Editing a nanobody against a UrcA family protein

The target, a UrcA family protein from Pseudomonadota: MRFSFVLALSSALLLQACAPAYENGHLSRFINRERETRDACLRAQARQQDDRASAADTVGRAAAASCNAQNDRLIQAMSTADPSGEAEITEAIRKDATMQATRYVLHQRAYPESSSVPYPQ

The starting binder, a 120-residue nanobody: QVKLQQSGGGLVQPGGSLRLSCAASESIKRFFIMGWYRQAPGNQRELVATIASGGITNYADSVKGRFTISRDNAKNTVYLQMNNLEPGDTAVYYCNLERWRLPLRSADYWGQGTQVTVSS

The predicted pose of the binder on its target:
């Protein structure tokens, strides 16, 4: 149960307290939870900041910058497993945030259709 | 694809010792957690001990002070020294590797399982 306790569920397979760095010895659950939170911020900011006229990478950089707090928590979670690698982790995760935000901008420009459906029906 | 090869189980009397080994088929230097879980019949698989690439260890309360996890980086092998074994330690022990590749790719790998039996 606790090991397979990936709750909070429809969003992450995860649950419980925003718990210690090693959730019952499972670092990957902790890292994945922080990644999901960071990615949610990136999607929201990419959608909110996209004027549909600026270059996608320009919007993506701005969106990623608006999610620095979430991205820093993800960096910290990964650095717990390898503290000596923090600089390399920081560089890789900062680049990844920009790349993902840019991809979210491009994707929503290509597929805008679902935004007109009321979200409770 | 990483393969995990386990060895070192067996039958021992209460109070005895065993050392488990888990060797990874590829060089694993950074961003991993390796260790053991165990499963007795009728029970869920439970954490025993882990070691992260940075050296941080974690132990189940039931084994603290009796079990020691260690790593030989040159051999890509993790060891579990089990001392003062009790009948309650009887289980199949599974090696696990959580491996991360930058930026955010991860995978879990499991060994084949090793029986440990503590019986007088």
């Amino acid at each position: 149960m606790r090991f397979s306790f990936v709750l909070a569920l429809s969003s992450a397979l995860l649950l419980q307290a925003c718990a210690p760095a090693y959730e019952n010895g499972h670092l990957s659950r902790f890292i994945n939870r922080e990644r999901e939170t960071r990615d949610a911020c990136l999607r929201a900011q990419a959608r909110q900041q996209d004027d549909r006229a600026s270059a996608a990478d320009t919007v993506g950089r701005a969106a990623a910058a608006s999610c620095n707090a979430q991205n820093d928590r993800l960096i910290q979670a990964m650095s717990t497993a390898d503290p000596s690698g923090e600089a390399e982790i920081t560089e890789a995760i900062r680049k990844d945030a920009t790349m993902q935000a840019t991809r979210y901008v491009l994707h929503q420009r290509a597929y805008p259709e679902s935004s007109s459906v009321p979200y409770p029906q | 694809q990483v393969k995990l090869q386990q060895s070192g189980g067996g039958l021992v009397q209460p109070g005895g010792s065993l050392r488990l080994s888990c060797a990874a088929s590829e060089s694993i230097k950074r961003f991993f957690i390796m260790g053991w879980y165990r499963q007795a019949p009728g029970n869920q698989r439970e954490l025993v001990a882990t070691i992260a690439s940075g050296g941080i260890t974690n132990y189940a309360d039931s084994v603290k002070g009796r079990f020691t996890i260690s790593r030989d980086n040159a051999k890509n092998t993790v060891y579990l020294q089990m001392n003062n074994l009790e009948p309650g330690d009887t289980a199949v022990y599974y090696c696990n590797l959580e491996r991360w590749r930058l930026p955010l790719r991860s995978a879990d790998y499991w060994g084949q399982g090793t029986q440990v039996t503590v019986s007088s």

The site was largely helical. At the start, the binder's CDR1 and CDR2 loops met a target loop at Ala81 and Asp82, while CDR3 lay against helices bearing Ile31, Arg35 and Ala92. Numbering runs sequentially along each chain, not by an antibody scheme. All structures and binding changes were computed, not measured. Each step edited the baseline, the best design up to that point.

Step 1. R30P replaced the binder's CDR1 Arg30, which formed salt bridges with the target's Asp82 and Glu88. Engineered into the baseline, it was predicted to loosen binding. No reliable pose emerged. Proline lacks the charge and restricts the backbone, and either could have mattered.

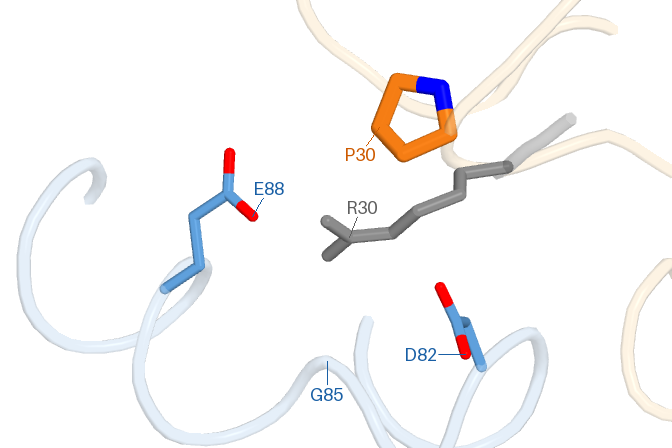
R30P overlaid on the earlier pose near Asp82, Gly85 and Glu88, with the old side chain gray, the new one orange and target residues blue. The close-ups each come from a single predicted structure, whose polar contacts are dashed; the text counts only contacts that most of the models share.

Step 2. N58D changed the binder's CDR2 Asn58, which had no consistent target contact. The prediction was stronger binding, and the variant became the baseline. Asp58 packed against the target's His26 and hydrogen-bonded to it, including its backbone. The pose shifted, bringing binder Ile33 against target Ser28 and binder Trp110 against target Tyr22. A carboxylate accepts hydrogen bonds well and may have anchored this arrangement.

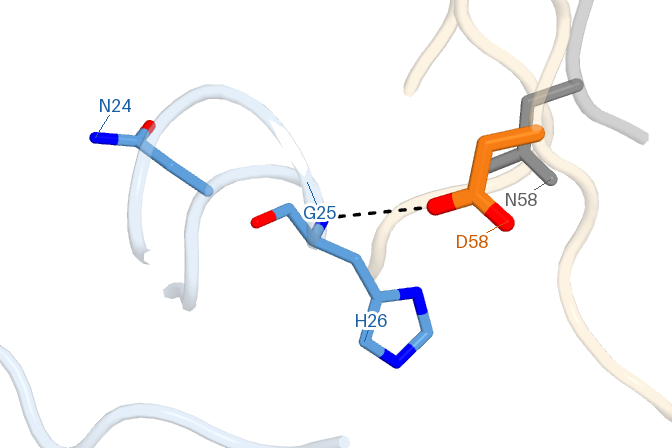
N58D beside target Asn24, Gly25 and His26.

Step 3. S53F replaced CDR2 Ser53, which hydrogen-bonded to the backbone of the target's Ala81. Relative to the baseline, it made a poorer predicted binder. Phe53 only grazed target Ala81 and Asp82, and packing elsewhere was rearranged. The ring apparently offered little in exchange for the lost hydrogen bond.

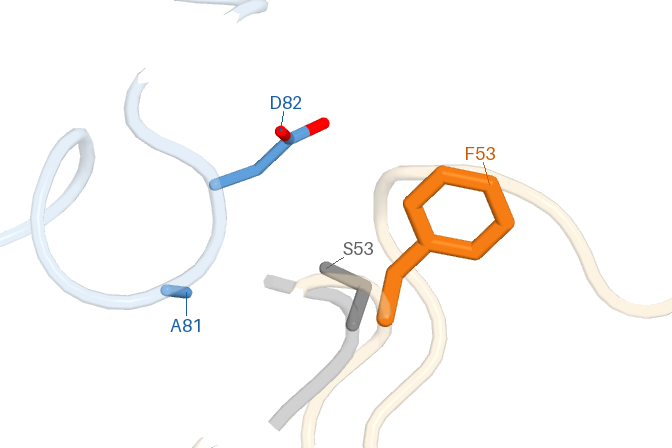
S53F beside target Ala81 and Asp82.

Step 4. L102G removed the side chain of CDR3 Leu102, which rested on the target's Glu88, Ile89 and Ala92. Modelled binding was roughly preserved, and the baseline stood. Gly102 hardly reached target Met78, but the binder's Pro103 gained packing with target Ile93, perhaps compensating.

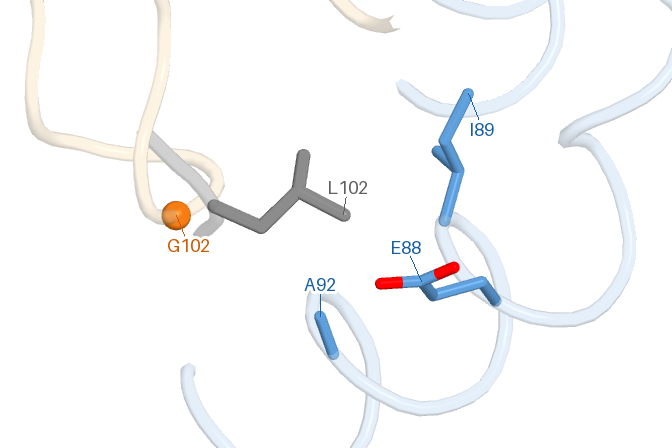
L102G beside target Glu88, Ile89 and Ala92.

Step 5. S53H put histidine in place of the serine bonded to the target's Ala81 backbone. The prediction was much weaker binding. The complex could not be modelled with confidence. Together with phenylalanine, this suggested that a ring, even a polar one, fitted poorly where a small hydroxyl had served.

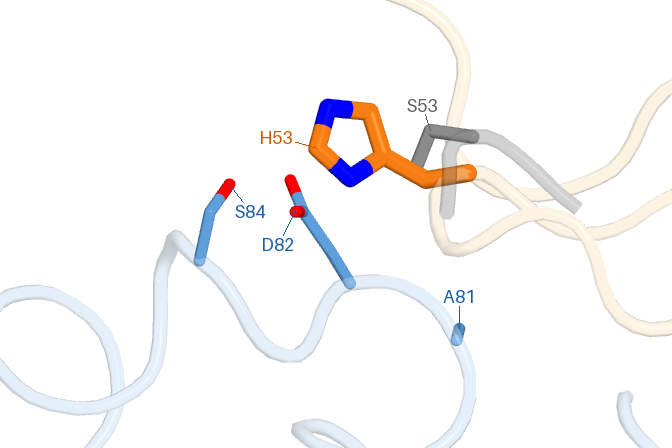
S53H overlaid on the earlier pose near target Ala81, Asp82 and Ser84.

Step 6. R30K exchanged Arg30, then paired with the target's Glu88, for another positive residue. It made a far poorer predicted binder than the baseline, without a dependable pose. Charge alone seemed insufficient: arginine's flat guanidinium group reaches farther and offers more hydrogen bonds than lysine's amine.

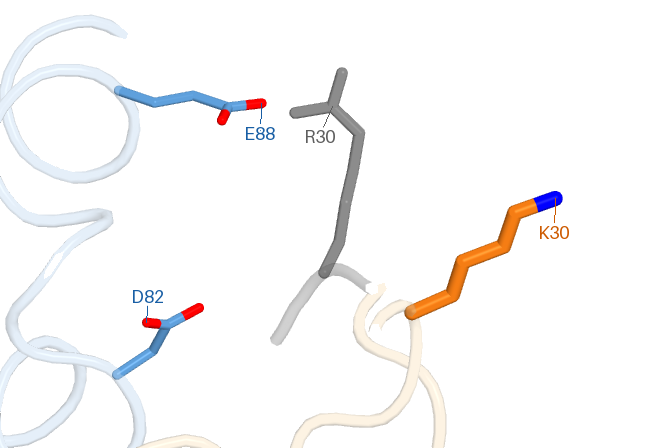
R30K overlaid on the earlier pose near target Asp82 and Glu88.

Step 7. I33L swapped CDR1 Ile33, packed against the target's Leu27 and Ser28, for its isomer. The edit was predicted to loosen binding sharply. With no trustworthy pose, the cause was uncertain, but isoleucine branches closer to the backbone, and that shape may have mattered.

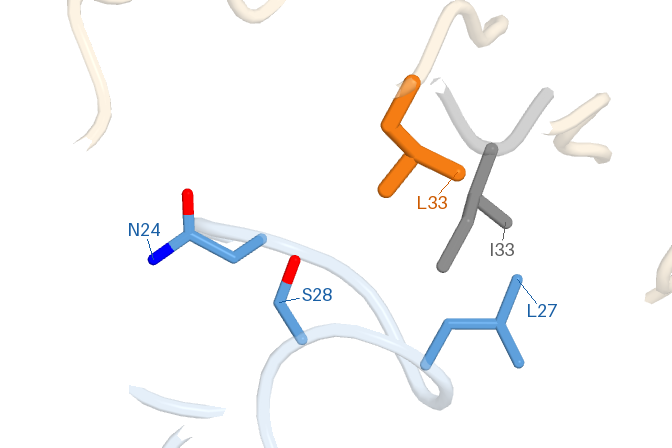
I33L near target Asn24, Leu27 and Ser28.

Step 8. L104S replaced CDR3 Leu104, which by then lay against the target's Tyr119. Binding was predicted to strengthen, and the edit was carried forward. The backbones of binder Ser104 and Pro103 both hydrogen-bonded to target Arg35, and binder Arg105 packed against it. A smaller side chain probably let the loop settle closer.

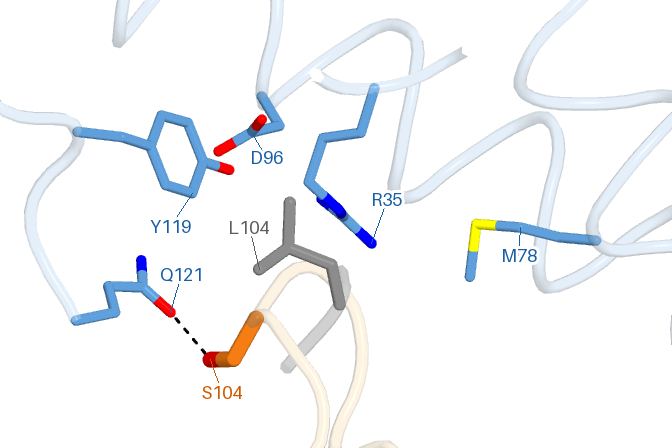
L104S among target Arg35, Met78, Asp96, Tyr119 and Gln121.

Step 9. A52I enlarged CDR2 Ala52, which sat against the target's Ala81. Relative to the baseline, the variant was a far poorer predicted binder. No convincing pose was found. Two alanines can pack very closely, and a branched side chain may have pushed the surfaces apart.

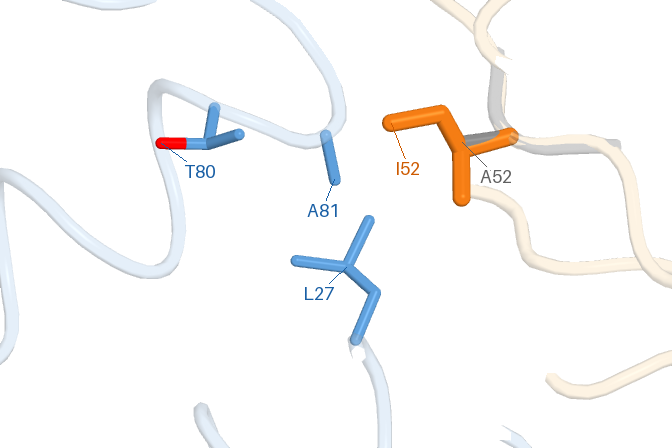
A52I overlaid on the earlier pose near target Leu27, Thr80 and Ala81.

Step 10. R30E and E98G came together. The binder's Arg30 had bridged to target Asp82 and Glu88 and bonded to the Ser84 backbone, while its CDR3 Glu98 had hydrogen-bonded to target Ser28. The pair greatly loosened modelled binding and left the pose unresolved. Charge repulsion at position 30 and a lost bond at 98 were both plausible, but could not be separated.

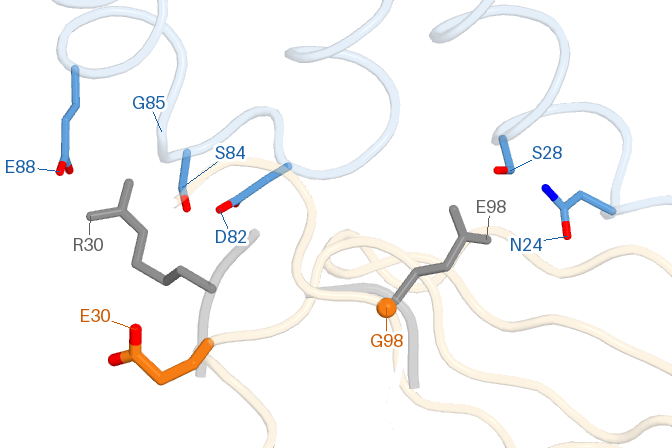
R30E and E98G overlaid on the earlier pose near target Ser28, Asp82, Ser84 and Glu88.

Step 11. A107E and D108N changed two CDR3 residues: Ala107 had no lasting contact, and Asp108 only brushed the target's Tyr22. The prediction was stronger binding, and both entered the baseline. Neither new residue touched the target consistently, but binder Arg105 gained a salt bridge with target Asp39, while binder Trp100 left target Ala81. The benefit was probably indirect, through loop shape, and could not be assigned to either edit.

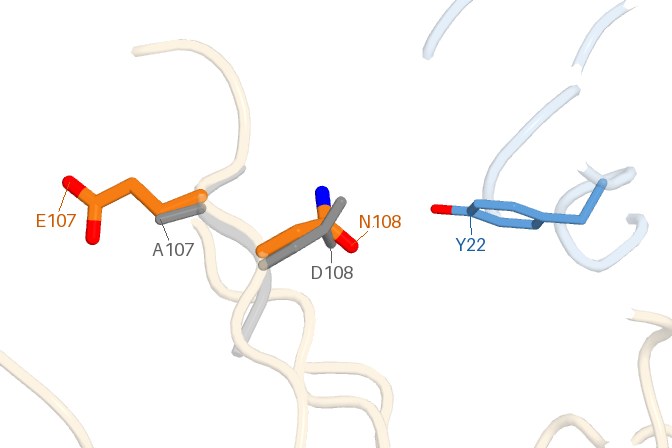
A107E and D108N near target Tyr22.

Step 12. E98H replaced the glutamate hydrogen-bonded to the target's Ser28. It made a much poorer predicted binder than the baseline. His98 kept a bond to Ser28, and binder Trp100 gained one to target Asn32, but binder Arg105 lost its contacts with target Arg35 and Asp39. Glutamate may therefore have helped position the rest of CDR3.

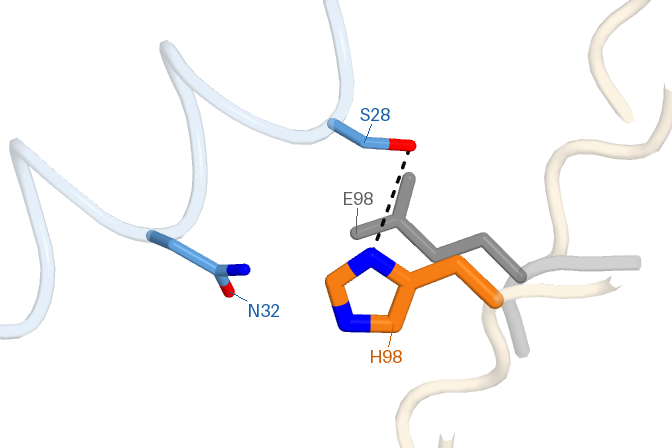
E98H beside target Ser28 and Asn32.

Step 13. S104A removed the hydroxyl from Ser104, whose backbone bonded to the target's Arg35. Predicted binding was about the same, so serine stayed. Ala104 kept the backbone bond, supporting the idea that small size mattered more than the hydroxyl.

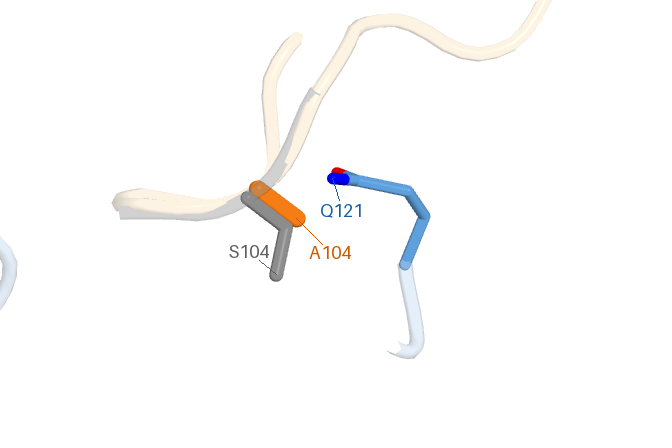
S104A near target Gln121.

Step 14. K29T changed CDR1 Lys29, which had no regular contact with the target. Binding was predicted to weaken markedly. Thr29 made no steady contact either, but the neighbouring Arg30 lost its salt bridge to target Glu88. Threonine may have altered the loop that presented the arginine.

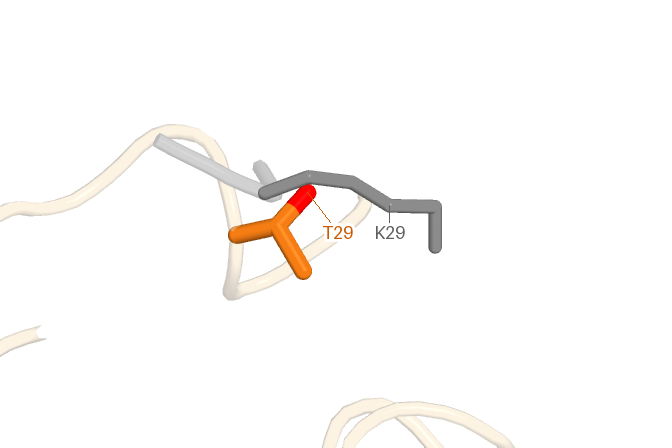
K29T, with no target residue close enough to be drawn.

Step 15. A52Y and R105Y introduced two tyrosines. The binder's Ala52 had touched target Ala81; its Arg105 had paired with target Asp39 and packed on Tyr119 and Arg35, despite the latter's like charge. The result was a far poorer predicted binder. Tyr52 still met Ala81 and bonded to target Ser28, but the pose shifted, binder Ile33 left Ser28, and Tyr105 only skimmed target Gln121. Crowding, the missing salt bridge or both could have been responsible.

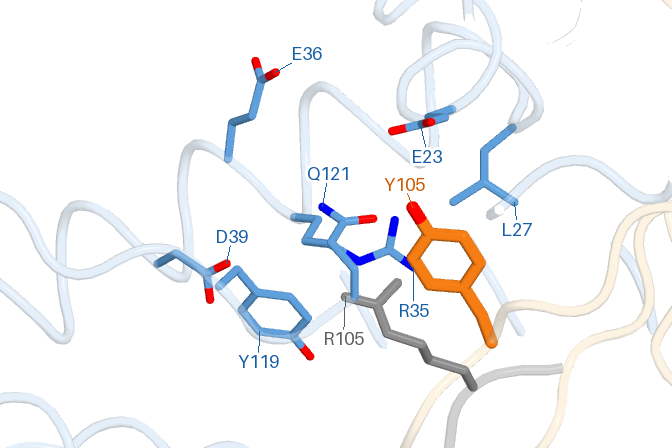
R105Y, one of the step's two edits, near target Arg35, Asp39, Tyr119 and Gln121.

Step 16. E98L and S104H replaced Glu98, bonded to the target's Ser28, and Ser104, whose backbone bonded to its Arg35. Together they were predicted to loosen binding greatly. Leu98 merely packed on Ser28, His104 scarcely touched Arg35, and binder Pro103 also lost its bond to Arg35. Lost polarity at 98 and added bulk at 104 were both possible causes.

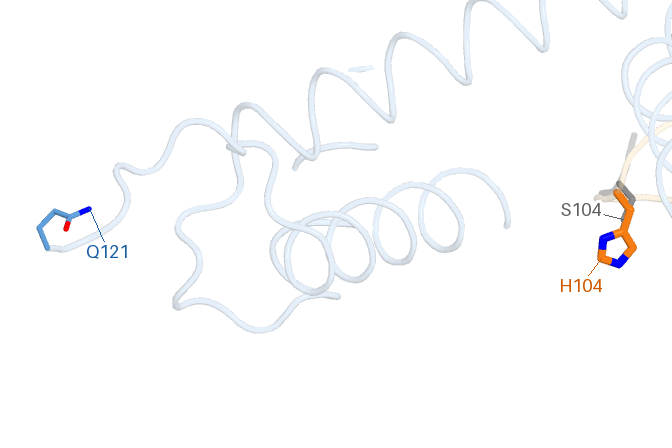
S104H, one of the step's two edits, near target Gln121.

The best design overall came from step 11 and carried N58D, L104S, A107E and D108N. Its interface was modelled confidently, and its predicted binding was far better than the starting binder's.

Its sequence: QVKLQQSGGGLVQPGGSLRLSCAASESIKRFFIMGWYRQAPGNQRELVATIASGGITDYADSVKGRFTISRDNAKNTVYLQMNNLEPGDTAVYYCNLERWRLPSRSENYWGQGTQVTVSS

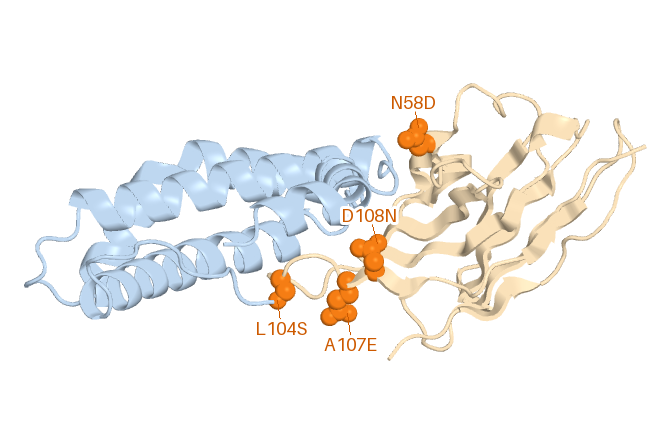
The final complex, with the target pale blue, the binder pale orange and the changed side chains as orange spheres.

For this target, the predictions favored arginine at binder position 30, facing the acidic Asp82 and Glu88, with Lys29 kept beside it, and isoleucine at 33 against Leu27 and Ser28. In CDR2, they favored small residues, Ala52 and Ser53, against the target's Ala81, and aspartate at 58 for its His26. In CDR3, they favored Glu98 toward target Ser28, serine or alanine at 104 for backbone bonding to target Arg35, and Arg105 toward target Asp39, alongside the Glu107 and Asn108 pair. The binder's Phe31, Trp100 and framework also packed on the target but were never varied, while the Leu102 side chain appeared dispensable when tested.

The predictions argued against bulk at 52, 53 and probably 104, and against replacing Glu98. They also cautioned against assuming that conservative swaps such as R30K and I33L, or edits just outside the interface such as K29T, would be harmless.